# Antibody substitutions at a strand-and-loop site on the flagellar brake protein YcgR

A phenylalanine sits on one of the strands of this site, with an isoleucine nearby and charged side chains around them. The target is the c-di-GMP-binding flagellar brake protein YcgR from Chitinivorax, possibly just one domain of it, and the binder is an antibody Fv. Every structure and binding effect here is computed, not measured.

Target: MSEQRQHPRTQVHLRAALFQAGSREPIKGQTVEISVSGAGILTDIALRSGQQYRMILEIFNVSAGEKQYIETMIDVIHCSLVGNISQFRCGVKYVQPSADFKAKIGKLIRS

Starting Fv: VH: EVQLVESGGGLVQPGGSLRLSCAASGFTVSKYAMTWVRQAPGKGLEWVSVIYDEWIINYADSVKGRFTISRHNSKNTLFLQMNSLRAEDTAVYYCARQDDDRSPGVWGQGTTVTVSS VL: DIQMTQSPSSLSASVGDRVTITCRASQSVYNLLNWYQQKPGKAPKLLIFAASNLQTGAPSRFSGSGSGTDFTLTISSLQPEDFATYYCQQSFSLLTPTFGQGTKLEIK

This is the structural model for those sequences.
Amino acid sequence: MSEQRQHPRTQVHLRAALFQAGSREPIKGQTVEISVSGAGILTDIALRSGQQYRMILEIFNVSAGEKQYIETMIDVIHCSLVGNISQFRCGVKYVQPSADFKAKIGKLIRS
Amino acid sequence: EVQLVESGGGLVQPGGSLRLSCAASGFTVSKYAMTWVRQAPGKGLEWVSVIYDEWIINYADSVKGRFTISRHNSKNTLFLQMNSLRAEDTAVYYCARQDDDRSPGVWGQGTTVTVSS
Amino acid sequence: DIQMTQSPSSLSASVGDRVTITCRASQSVYNLLNWYQQKPGKAPKLLIFAASNLQTGAPSRFSGSGSGTDFTLTISSLQPEDFATYYCQQSFSLLTPTFGQGTKLEIK
């Protein structure tokens, strides 16, 4: 279990939904930290290594006073059970994130 | 049989409002991603709005702030509330259900909205 | 948003011709590309999903190919009922699943 982080992570709690091919129902979760390259997510159901997901994050646009949604493909790095809260802690890496996704994540990290 | 039936279109003046309905039969609307797509006279298809879960909703930039997608699960119906209508909103409006492969595979026949003074 | 550009905008062809229509995405959409047929006054009808999978009930003369940014719809032997407008759509973006501008196929 030796994984070195390439980028610093910021603790930001964003509502998340994870969609996989062939499923209509998203896996729901919340970020516990984000970086320019990935995120840590608590989920109700384990994410599977080797499966690709499309992640949607809810962010709040302070200027507009409204919620916004951003999306990216992700790869699952690891996922483990958190015994004290009966959830799964998953590390994910963004896959080919859009310029819009990168800009909005960067803004949240700098907030 | 799986069907979608749109209604609520009509003639309205610029600045007016309309509420479109999309009644679903043969499936439960809350279990699928649903979308609105419009087509102006003689023009192509334009995606308008999508709803995945009750909180995951997005709109085309051309309608953001003016249109609201929603669904009423007890009525098995999708809605599009259209406010501050403009002439460029004149179109046939289709509702569609996304299948498991993310493709809109079930379409209604459309309802016509005409925005004219 | 992902821009979808179809070519040609229109074409004329005769019954029996082999017809190809192309669709280009402004970024990779992997294989998440759909093709629709629309006849005047009717709703669009799904023909091809995930770039190359023929929808149930669609005629076998229709086929799709491509991945990434470049996609092709082919009609191997054009029939009278195939004169319609054809649209591509990317479904890679869940939040903004945009369409191409359409290709009108007319009888010569």
């Amino acid at each position: 279990m030796s994984e070195q982080r390439q980028h610093p992570r910021t603790q930001v709690h964003l509502r998340a939904a994870l969609f996989q091919a062939g499923s209509r129902e998203p896996i729901k979760g919340q970020t516990v930290e984000i970086s320019v390259s990935g995120a840590g997510i608590l989920t109700d159901i384990a994410l599977r290594s080797g499966q690709q997901y499309r992640m949607i994050l809810e962010i709040f646009n302070v200027s507009a006073g409204e919620k916004q949604y951003i999306e990216t493909m992700i790869d699952v790095i690891h996922c483990s059970l958190v015994g004290n809260i009966s959830q799964f802690r998953c590390g994910v890496k963004y896959v080919q994130p859009s310029a819009d996704f990168k800009a909005k994540i960067g803004k949240l990290i700098r907030s | 049989e799986v069907q979608l039936v749109e209604s609520g279109g009509g003639l309205v003046q610029p600045g007016g409002s309309l509420r479109l309905s999309c009644a679903a039969s043969g499936f439960t609307v809350s279990k699928y991603a649903m979308t609105w797509v419009r087509q102006a006279p003689g023009k192509g298809l334009e995606w308008v709005s999508v709803i995945y879960d009750e909180w995951i909703i997005n709109y085309a930039d051309s309608v953001k702030g003016r249109f609201t997608i929603s669904r009423h699960n007890s009525k098995n119906t999708l809605f599009l509330q259209m406010n501050s209508l403009r002439a460029e909103d004149t179109a046939v409006y289709y509702c569609a259900r996304q299948d498991d492969d993310r493709s809109p595979g079930v379409w209604g026949q459309g309802t016509t909205v005409t925005v004219s003074s | 948003d992902i821009q979808m550009t179809q070519s040609p905008s229109s074409l004329s062809a005769s019954v029996g011709d082999r017809v190809t229509i192309t669709c280009r995405a402004s970024q990779s959409v992997y294989n998440l590309l759909n093709w629709y047929q629309q006849k005047p006054g009717k709703a669009p009808k799904l023909l091809i999903f995930a770039a190359s999978n023929l929808q149930t009930g669609a005629p076998s003369r229709f086929s799709g190919s491509g991945s990434g940014t470049d996609f092709t719809l082919t009609i191997s032997s054009l029939q009278p009922e195939d004169f319609a407008t054809y649209y591509c759509q990317q479904s890679f973006s869940l939040l903004t699943p945009t369409f191409g501008q359409g290709t009108k196929l007319e009888i010569k």

Numbering is sequential along each chain. The phenylalanine is target F19 and the isoleucine is target I56, not to be confused with heavy-chain I56. Each mutant is compared with the current lead, initially the starting Fv.

## Heavy-chain I56W and D100Q

Relative to the starting Fv, this mutant probably binds far worse. In the lead, heavy-chain I56 in CDR-H2 rests against target F19 and I56, while D100 in CDR-H3 forms a salt bridge with target R24. Tryptophan adds bulk and glutamine removes the charge, but no reliable pose emerges to show which matters.

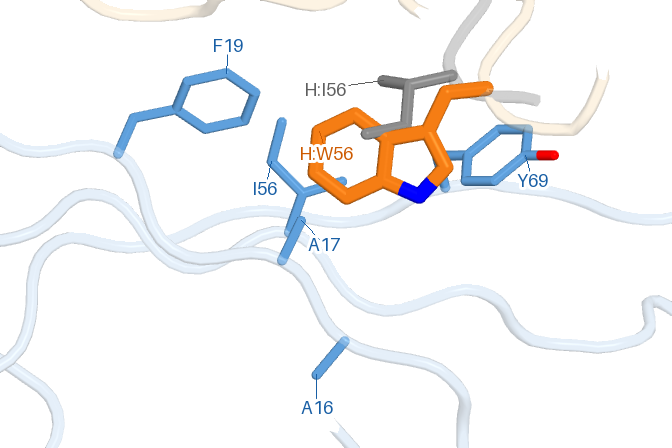
Heavy-chain I56W near target F19, I56 and Y69, with the old side chain gray, the new one orange and target residues blue. The close-ups each come from a single predicted structure, whose polar contacts are dashed; the discussion ignores those that don't recur across predictions.

## Heavy-chain I57Q and P104I

The predicted effect on binding is an improvement, so this becomes the current lead. Heavy-chain position 57 only grazes target Y69 either way, and position 104 has no lasting contact. Heavy-chain R102 gains a hydrogen bond to the target S23 backbone. Replacing the proline may let CDR-H3 settle differently, though neither substitution is tested alone.

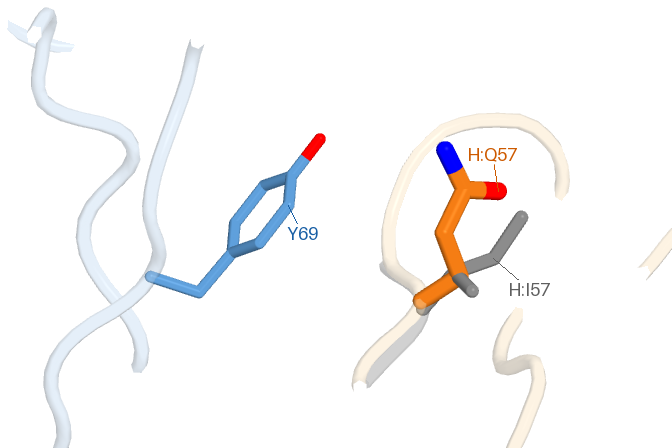
Heavy-chain I57Q beside target Y69.

## Heavy-chain Y32D and light-chain L95H

This mutant shows a large predicted affinity loss and no dependable pose. In the lead, heavy-chain Y32 in CDR-H1 lies against target R24, and light-chain L95 in CDR-L3 contacts target I56, Y69, I70 and E71. Both replacements are more polar and may sacrifice that packing.

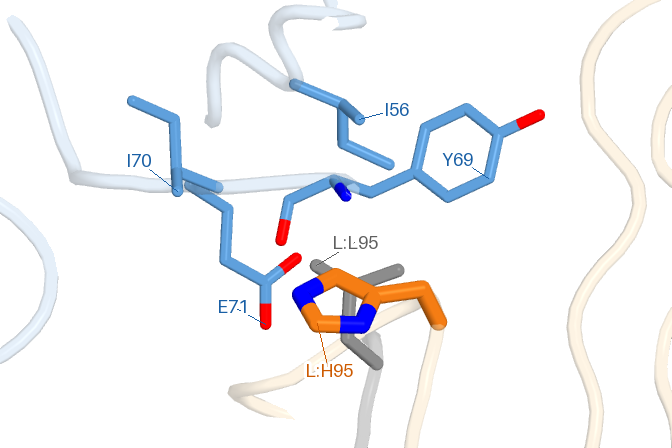
Light-chain L95H with target I56, Y69, I70 and E71.

## Heavy-chain Y52A and D100I

This pair is probably looser than the current lead. Alanine at heavy-chain 52 cannot reach target F19 as the tyrosine does. Isoleucine at 100 touches target G22 and R24 but cannot form the salt bridge, and the heavy-chain R102 bond to target S23 also disappears. Any of these losses could contribute.

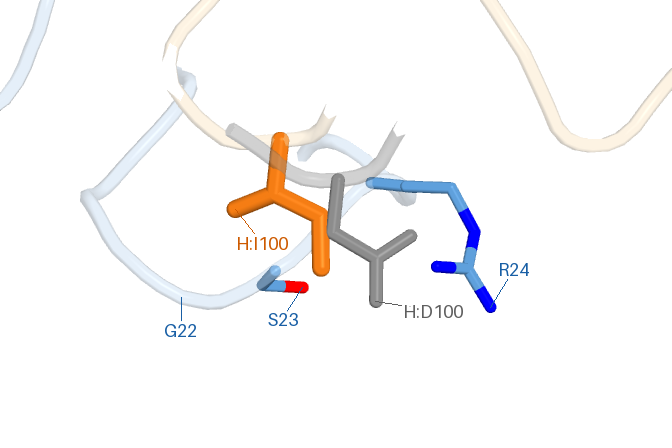
Heavy-chain D100I beside target G22, S23 and R24.

## Heavy-chain D53S and I56V

The expected effect is a large reduction in binding. Serine gives up the salt bridge from heavy-chain D53 to target K28. Valine, a carbon shorter than isoleucine, keeps target I56 but loses F19. Heavy-chain R102 also lets go of target S23.

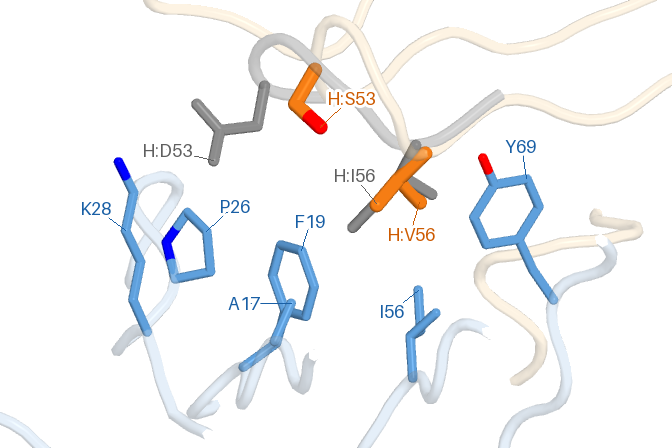
Heavy-chain I56V and D53S near target F19, K28 and I56.

## Heavy-chain W55F and light-chain L95Y

Against the current lead, this mutant probably binds much worse. Heavy-chain W55 in CDR-H2 normally spreads over target R15, A16, A17, E58 and Y69, and light-chain L95 also touches Y69. Shrinking one and enlarging the other may spoil a shared fit, but the pose is too uncertain to tell.

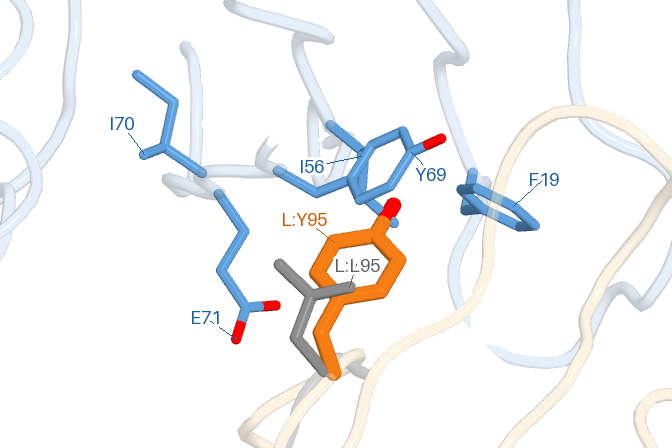
Light-chain L95Y near target I56, Y69 and E71, with the mutant laid onto the earlier design's pose.

## Heavy-chain I56V and D100E

Predicted affinity falls sharply, conservative as both substitutions look. Glutamate at heavy-chain 100 preserves the salt bridge to target R24 and touches G22, while valine at 56 again loses target F19. The recurring valine is a suspect, although the longer acid may carry its own cost.

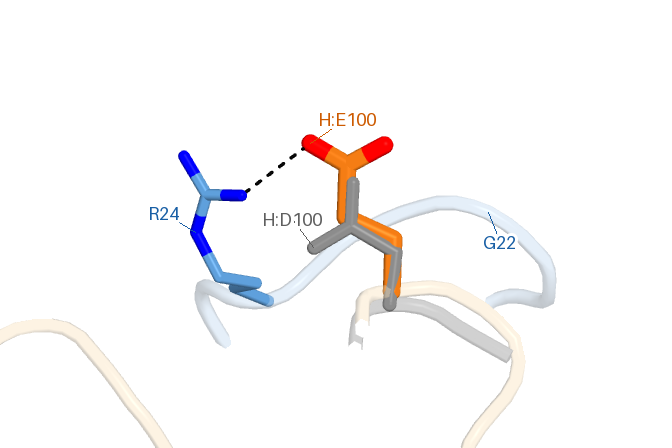
Heavy-chain D100E with target G22 and R24.

## Heavy-chain Y32V and light-chain S93P

This mutant is probably far looser than the current lead. Valine still touches target R24, but proline in CDR-L3 cannot make serine's hydrogen bond to target E71. Backbone hydrogen bonds from heavy-chain K31 to target R24 and light-chain F92 to target R54 vanish too. Heavy-chain R97 ends up near target R24, which likely adds repulsion.

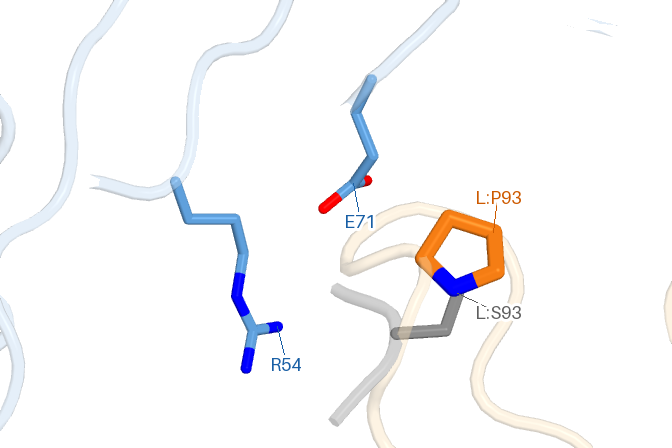
Light-chain S93P near target R54 and E71.

## Heavy-chain W55F and light-chain Y30T

The modelled effect is reduced binding. Phenylalanine keeps the backbone hydrogen bond to target Y69 and picks up K28, but leaves A16 and A17, suggesting that its smaller ring covers this strand less well. Light-chain Y30 in CDR-L1 only brushes target Q96 in the lead, and threonine has no lasting contact.

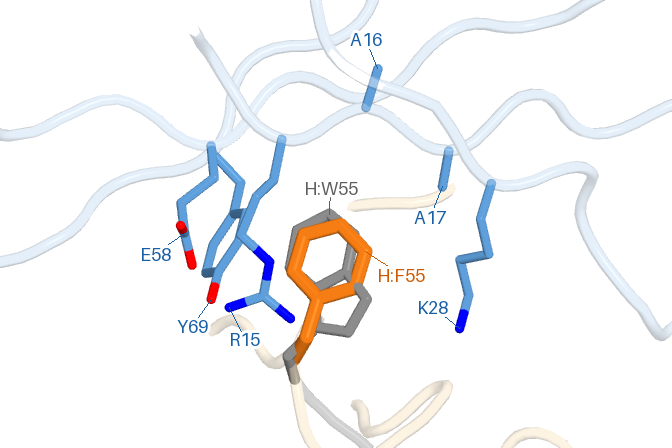
Heavy-chain W55F among target R15, A16, A17, K28, E58 and Y69.

## Heavy-chain W55F and light-chain S93L

This combination probably binds far worse than the current lead. Heavy-chain F55 now packs only against target R15, though its backbone bond to Y69 survives. Leucine at light-chain 93 replaces a hydrogen bond to target E71 with nonpolar contact, presumably a poor trade beside a carboxylate.

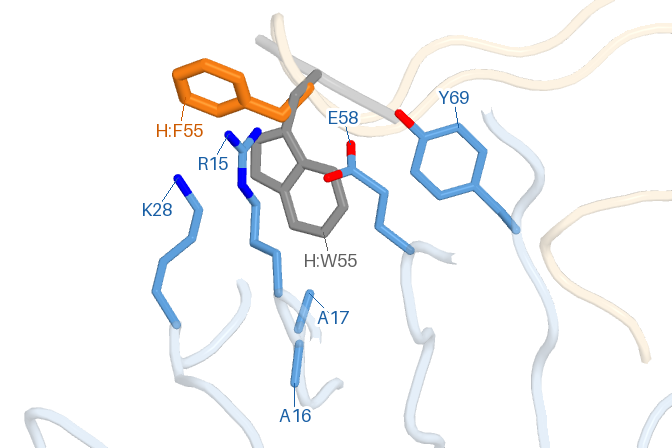
Heavy-chain W55F with target R15, A16, A17, E58 and Y69.

## Heavy-chain I56W and light-chain S93R

The prediction is a large affinity loss, without a trustworthy pose. Arginine might seem a natural partner for target E71, but it is much longer than the serine bonded there. Tryptophan may also crowd the space by target F19 and I56, so the arginine cannot be judged separately.

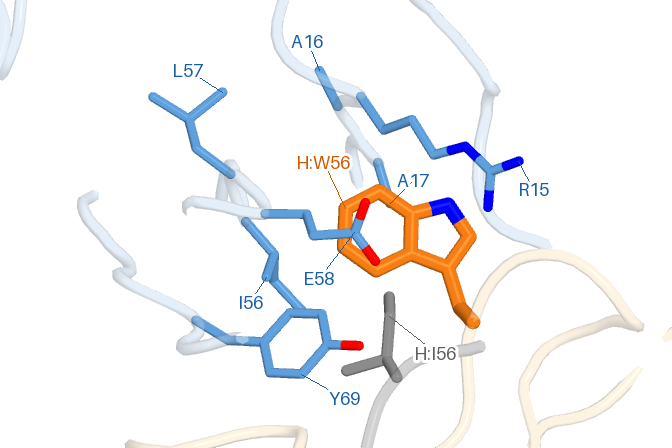
Heavy-chain I56W near target A17, I56, E58 and Y69.

## Light-chain S93I and L94M

This mutant is probably much looser than the current lead. Methionine retains leucine's packing on target F19, R54 and I56 and its backbone bond to E71. Isoleucine loses serine's hydrogen bond to that glutamate, as proline and leucine do. Heavy-chain Y52 and R102 also disengage from target F19 and S23, respectively.

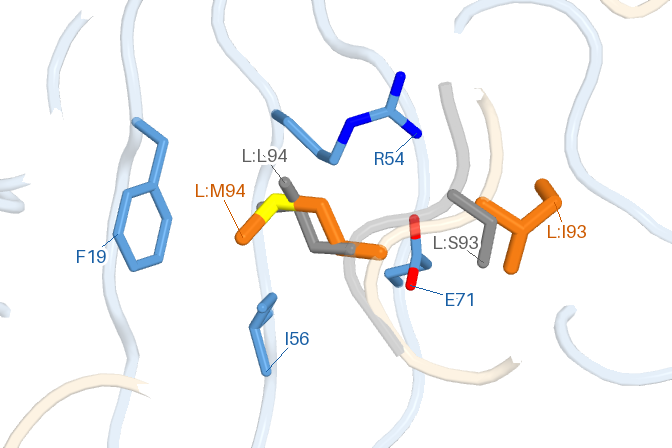
Light-chain L94M and S93I with target F19, R54, I56 and E71.

## Heavy-chain R102H and light-chain L32F

Predicted binding improves, and this mutant becomes the current lead. Histidine in CDR-H3 trades the hydrogen bond to target S23 for packing on F19, which heavy-chain I56 stops touching. Phenylalanine in CDR-L1 reaches target R54, where leucine has no lasting contact. Rings suit both aromatic and arginine neighbors, so either substitution could be responsible.

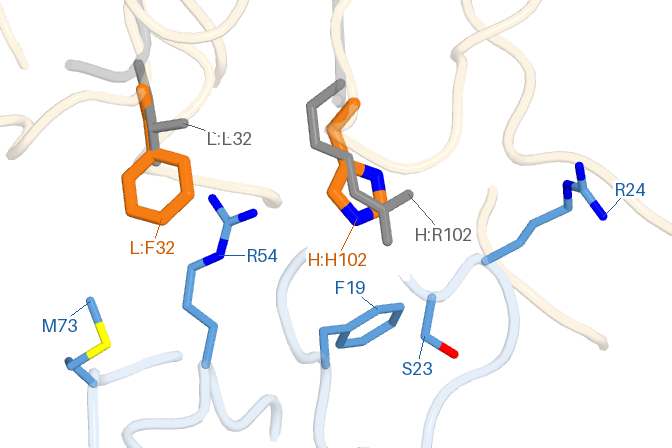
Heavy-chain R102H and light-chain L32F near target F19, S23 and R54.

## Heavy-chain D101N and light-chain L94R

Relative to the new lead, this mutant probably binds far worse. Asparagine loses aspartate's glancing contact with target R54. Arginine at light-chain 94 keeps target F19 and the E71 backbone bond but leaves R54 and I56, perhaps repelled by R54. The new ring contacts from heavy-chain H102 and light-chain F32 go as well.

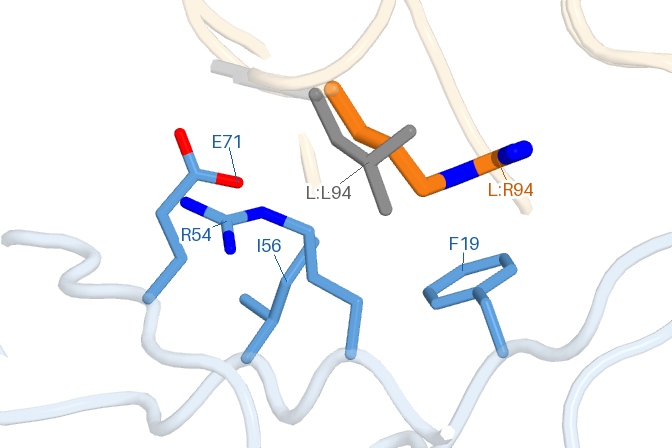
Light-chain L94R with target F19, R54, I56 and E71.

## Heavy-chain I56K and light-chain F92S

A steep loss of affinity is predicted, and no convincing pose is found. Lysine puts a charge where isoleucine now contacts target I56 and Y69. Serine removes the CDR-L3 ring that rests on target M73. Both plausibly cost hydrophobic packing.

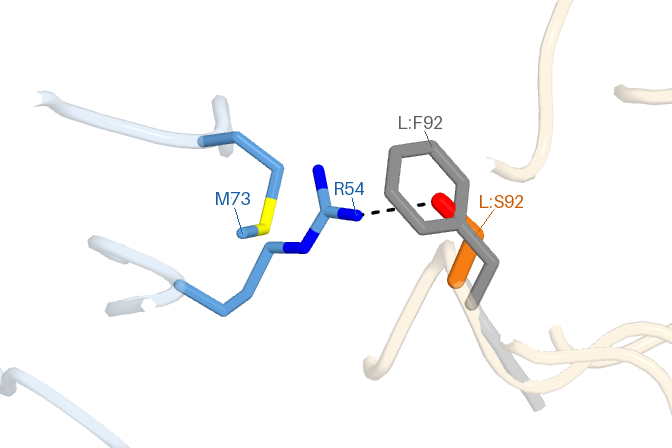
Light-chain F92S beside target R54 and M73.

## Heavy-chain W55F and light-chain F32L

This pair is probably looser than the current lead. Phenylalanine at heavy-chain 55 once more misses target A16 and A17, and the restored light-chain leucine only skims target R54. That fits a benefit from light-chain F32 without isolating it.

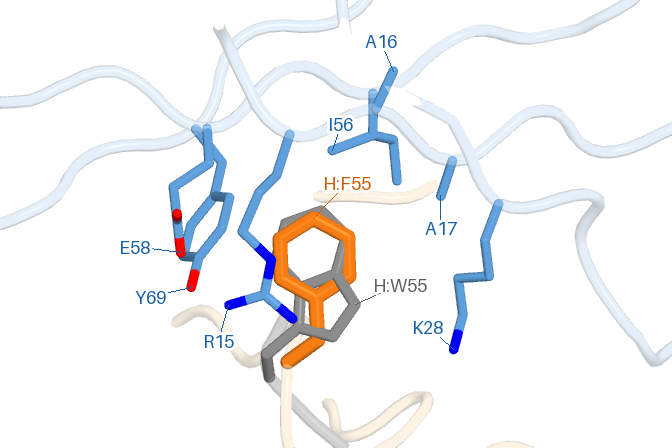
Heavy-chain W55F near target R15, A16, A17, K28 and Y69.

## Heavy-chain Q57Y and light-chain L94Y

The computed effect is a large reduction in binding. Locally things look fine: heavy-chain Y57 packs against target Y69, and light-chain Y94 keeps leucine's contacts. However, heavy-chain I56 loses target Y69, heavy-chain H102 loses F19, and light-chain F32 loses R54. The added bulk may be displacing these neighbors.

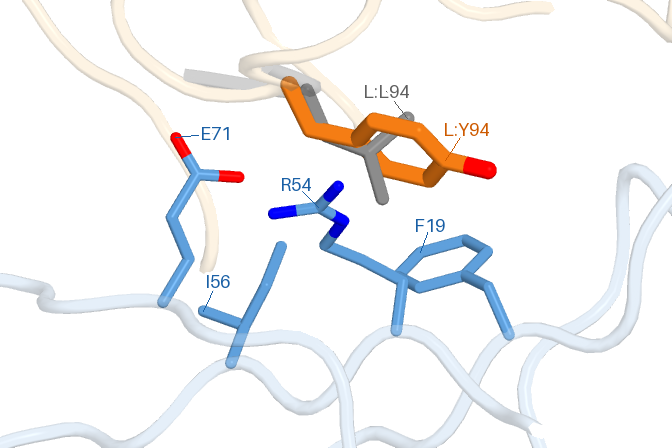
Light-chain L94Y with target F19, R54, I56 and E71.

## The resulting design and what the site prefers

The best design overall carries heavy-chain I57Q, R102H and P104I plus light-chain L32F. It is predicted to bind far better than the starting Fv, with a confidently modelled interface.

Final Fv: VH: EVQLVESGGGLVQPGGSLRLSCAASGFTVSKYAMTWVRQAPGKGLEWVSVIYDEWIQNYADSVKGRFTISRHNSKNTLFLQMNSLRAEDTAVYYCARQDDDHSIGVWGQGTTVTVSS VL: DIQMTQSPSSLSASVGDRVTITCRASQSVYNFLNWYQQKPGKAPKLLIFAASNLQTGAPSRFSGSGSGTDFTLTISSLQPEDFATYYCQQSFSLLTPTFGQGTKLEIK

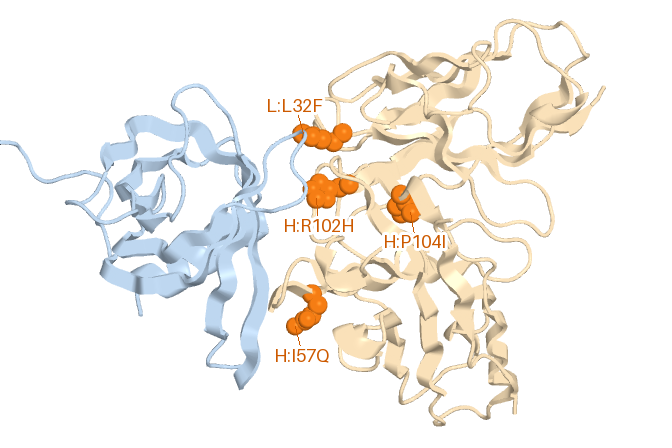
The final complex, with the target pale blue, the binder pale orange and side chains that differ from the start as orange spheres.

Since all substitutions come in pairs, the preferences at single positions are inferences. The predictions favor covering target F19 with rings at heavy-chain 52 and 102, and placing an aromatic at light-chain 32 against target R54. Around target I56 they favor medium-sized aliphatic side chains: isoleucine at heavy-chain 56 and leucine at light-chain 94 and 95. Tryptophan at heavy-chain 55 spans target R15 to A17 and Y69, while heavy-chain Y32 and light-chain F92 cover target R24 and M73.

For polar contacts, the predictions favor aspartates at heavy-chain 53 and 100, facing target K28 and R24. Target E71 is best served by a small hydrogen-bonding serine at light-chain 93, alongside the backbone of positions 94 and 95.

They disfavor shrinking heavy-chain W55, resizing or charging heavy-chain I56, and putting larger or nonpolar groups at light-chain 93. Extra bulk or charge at light-chain 94 and 95 also fares poorly. The predicted gains come from changing positions with little packing of their own while leaving the established core in place.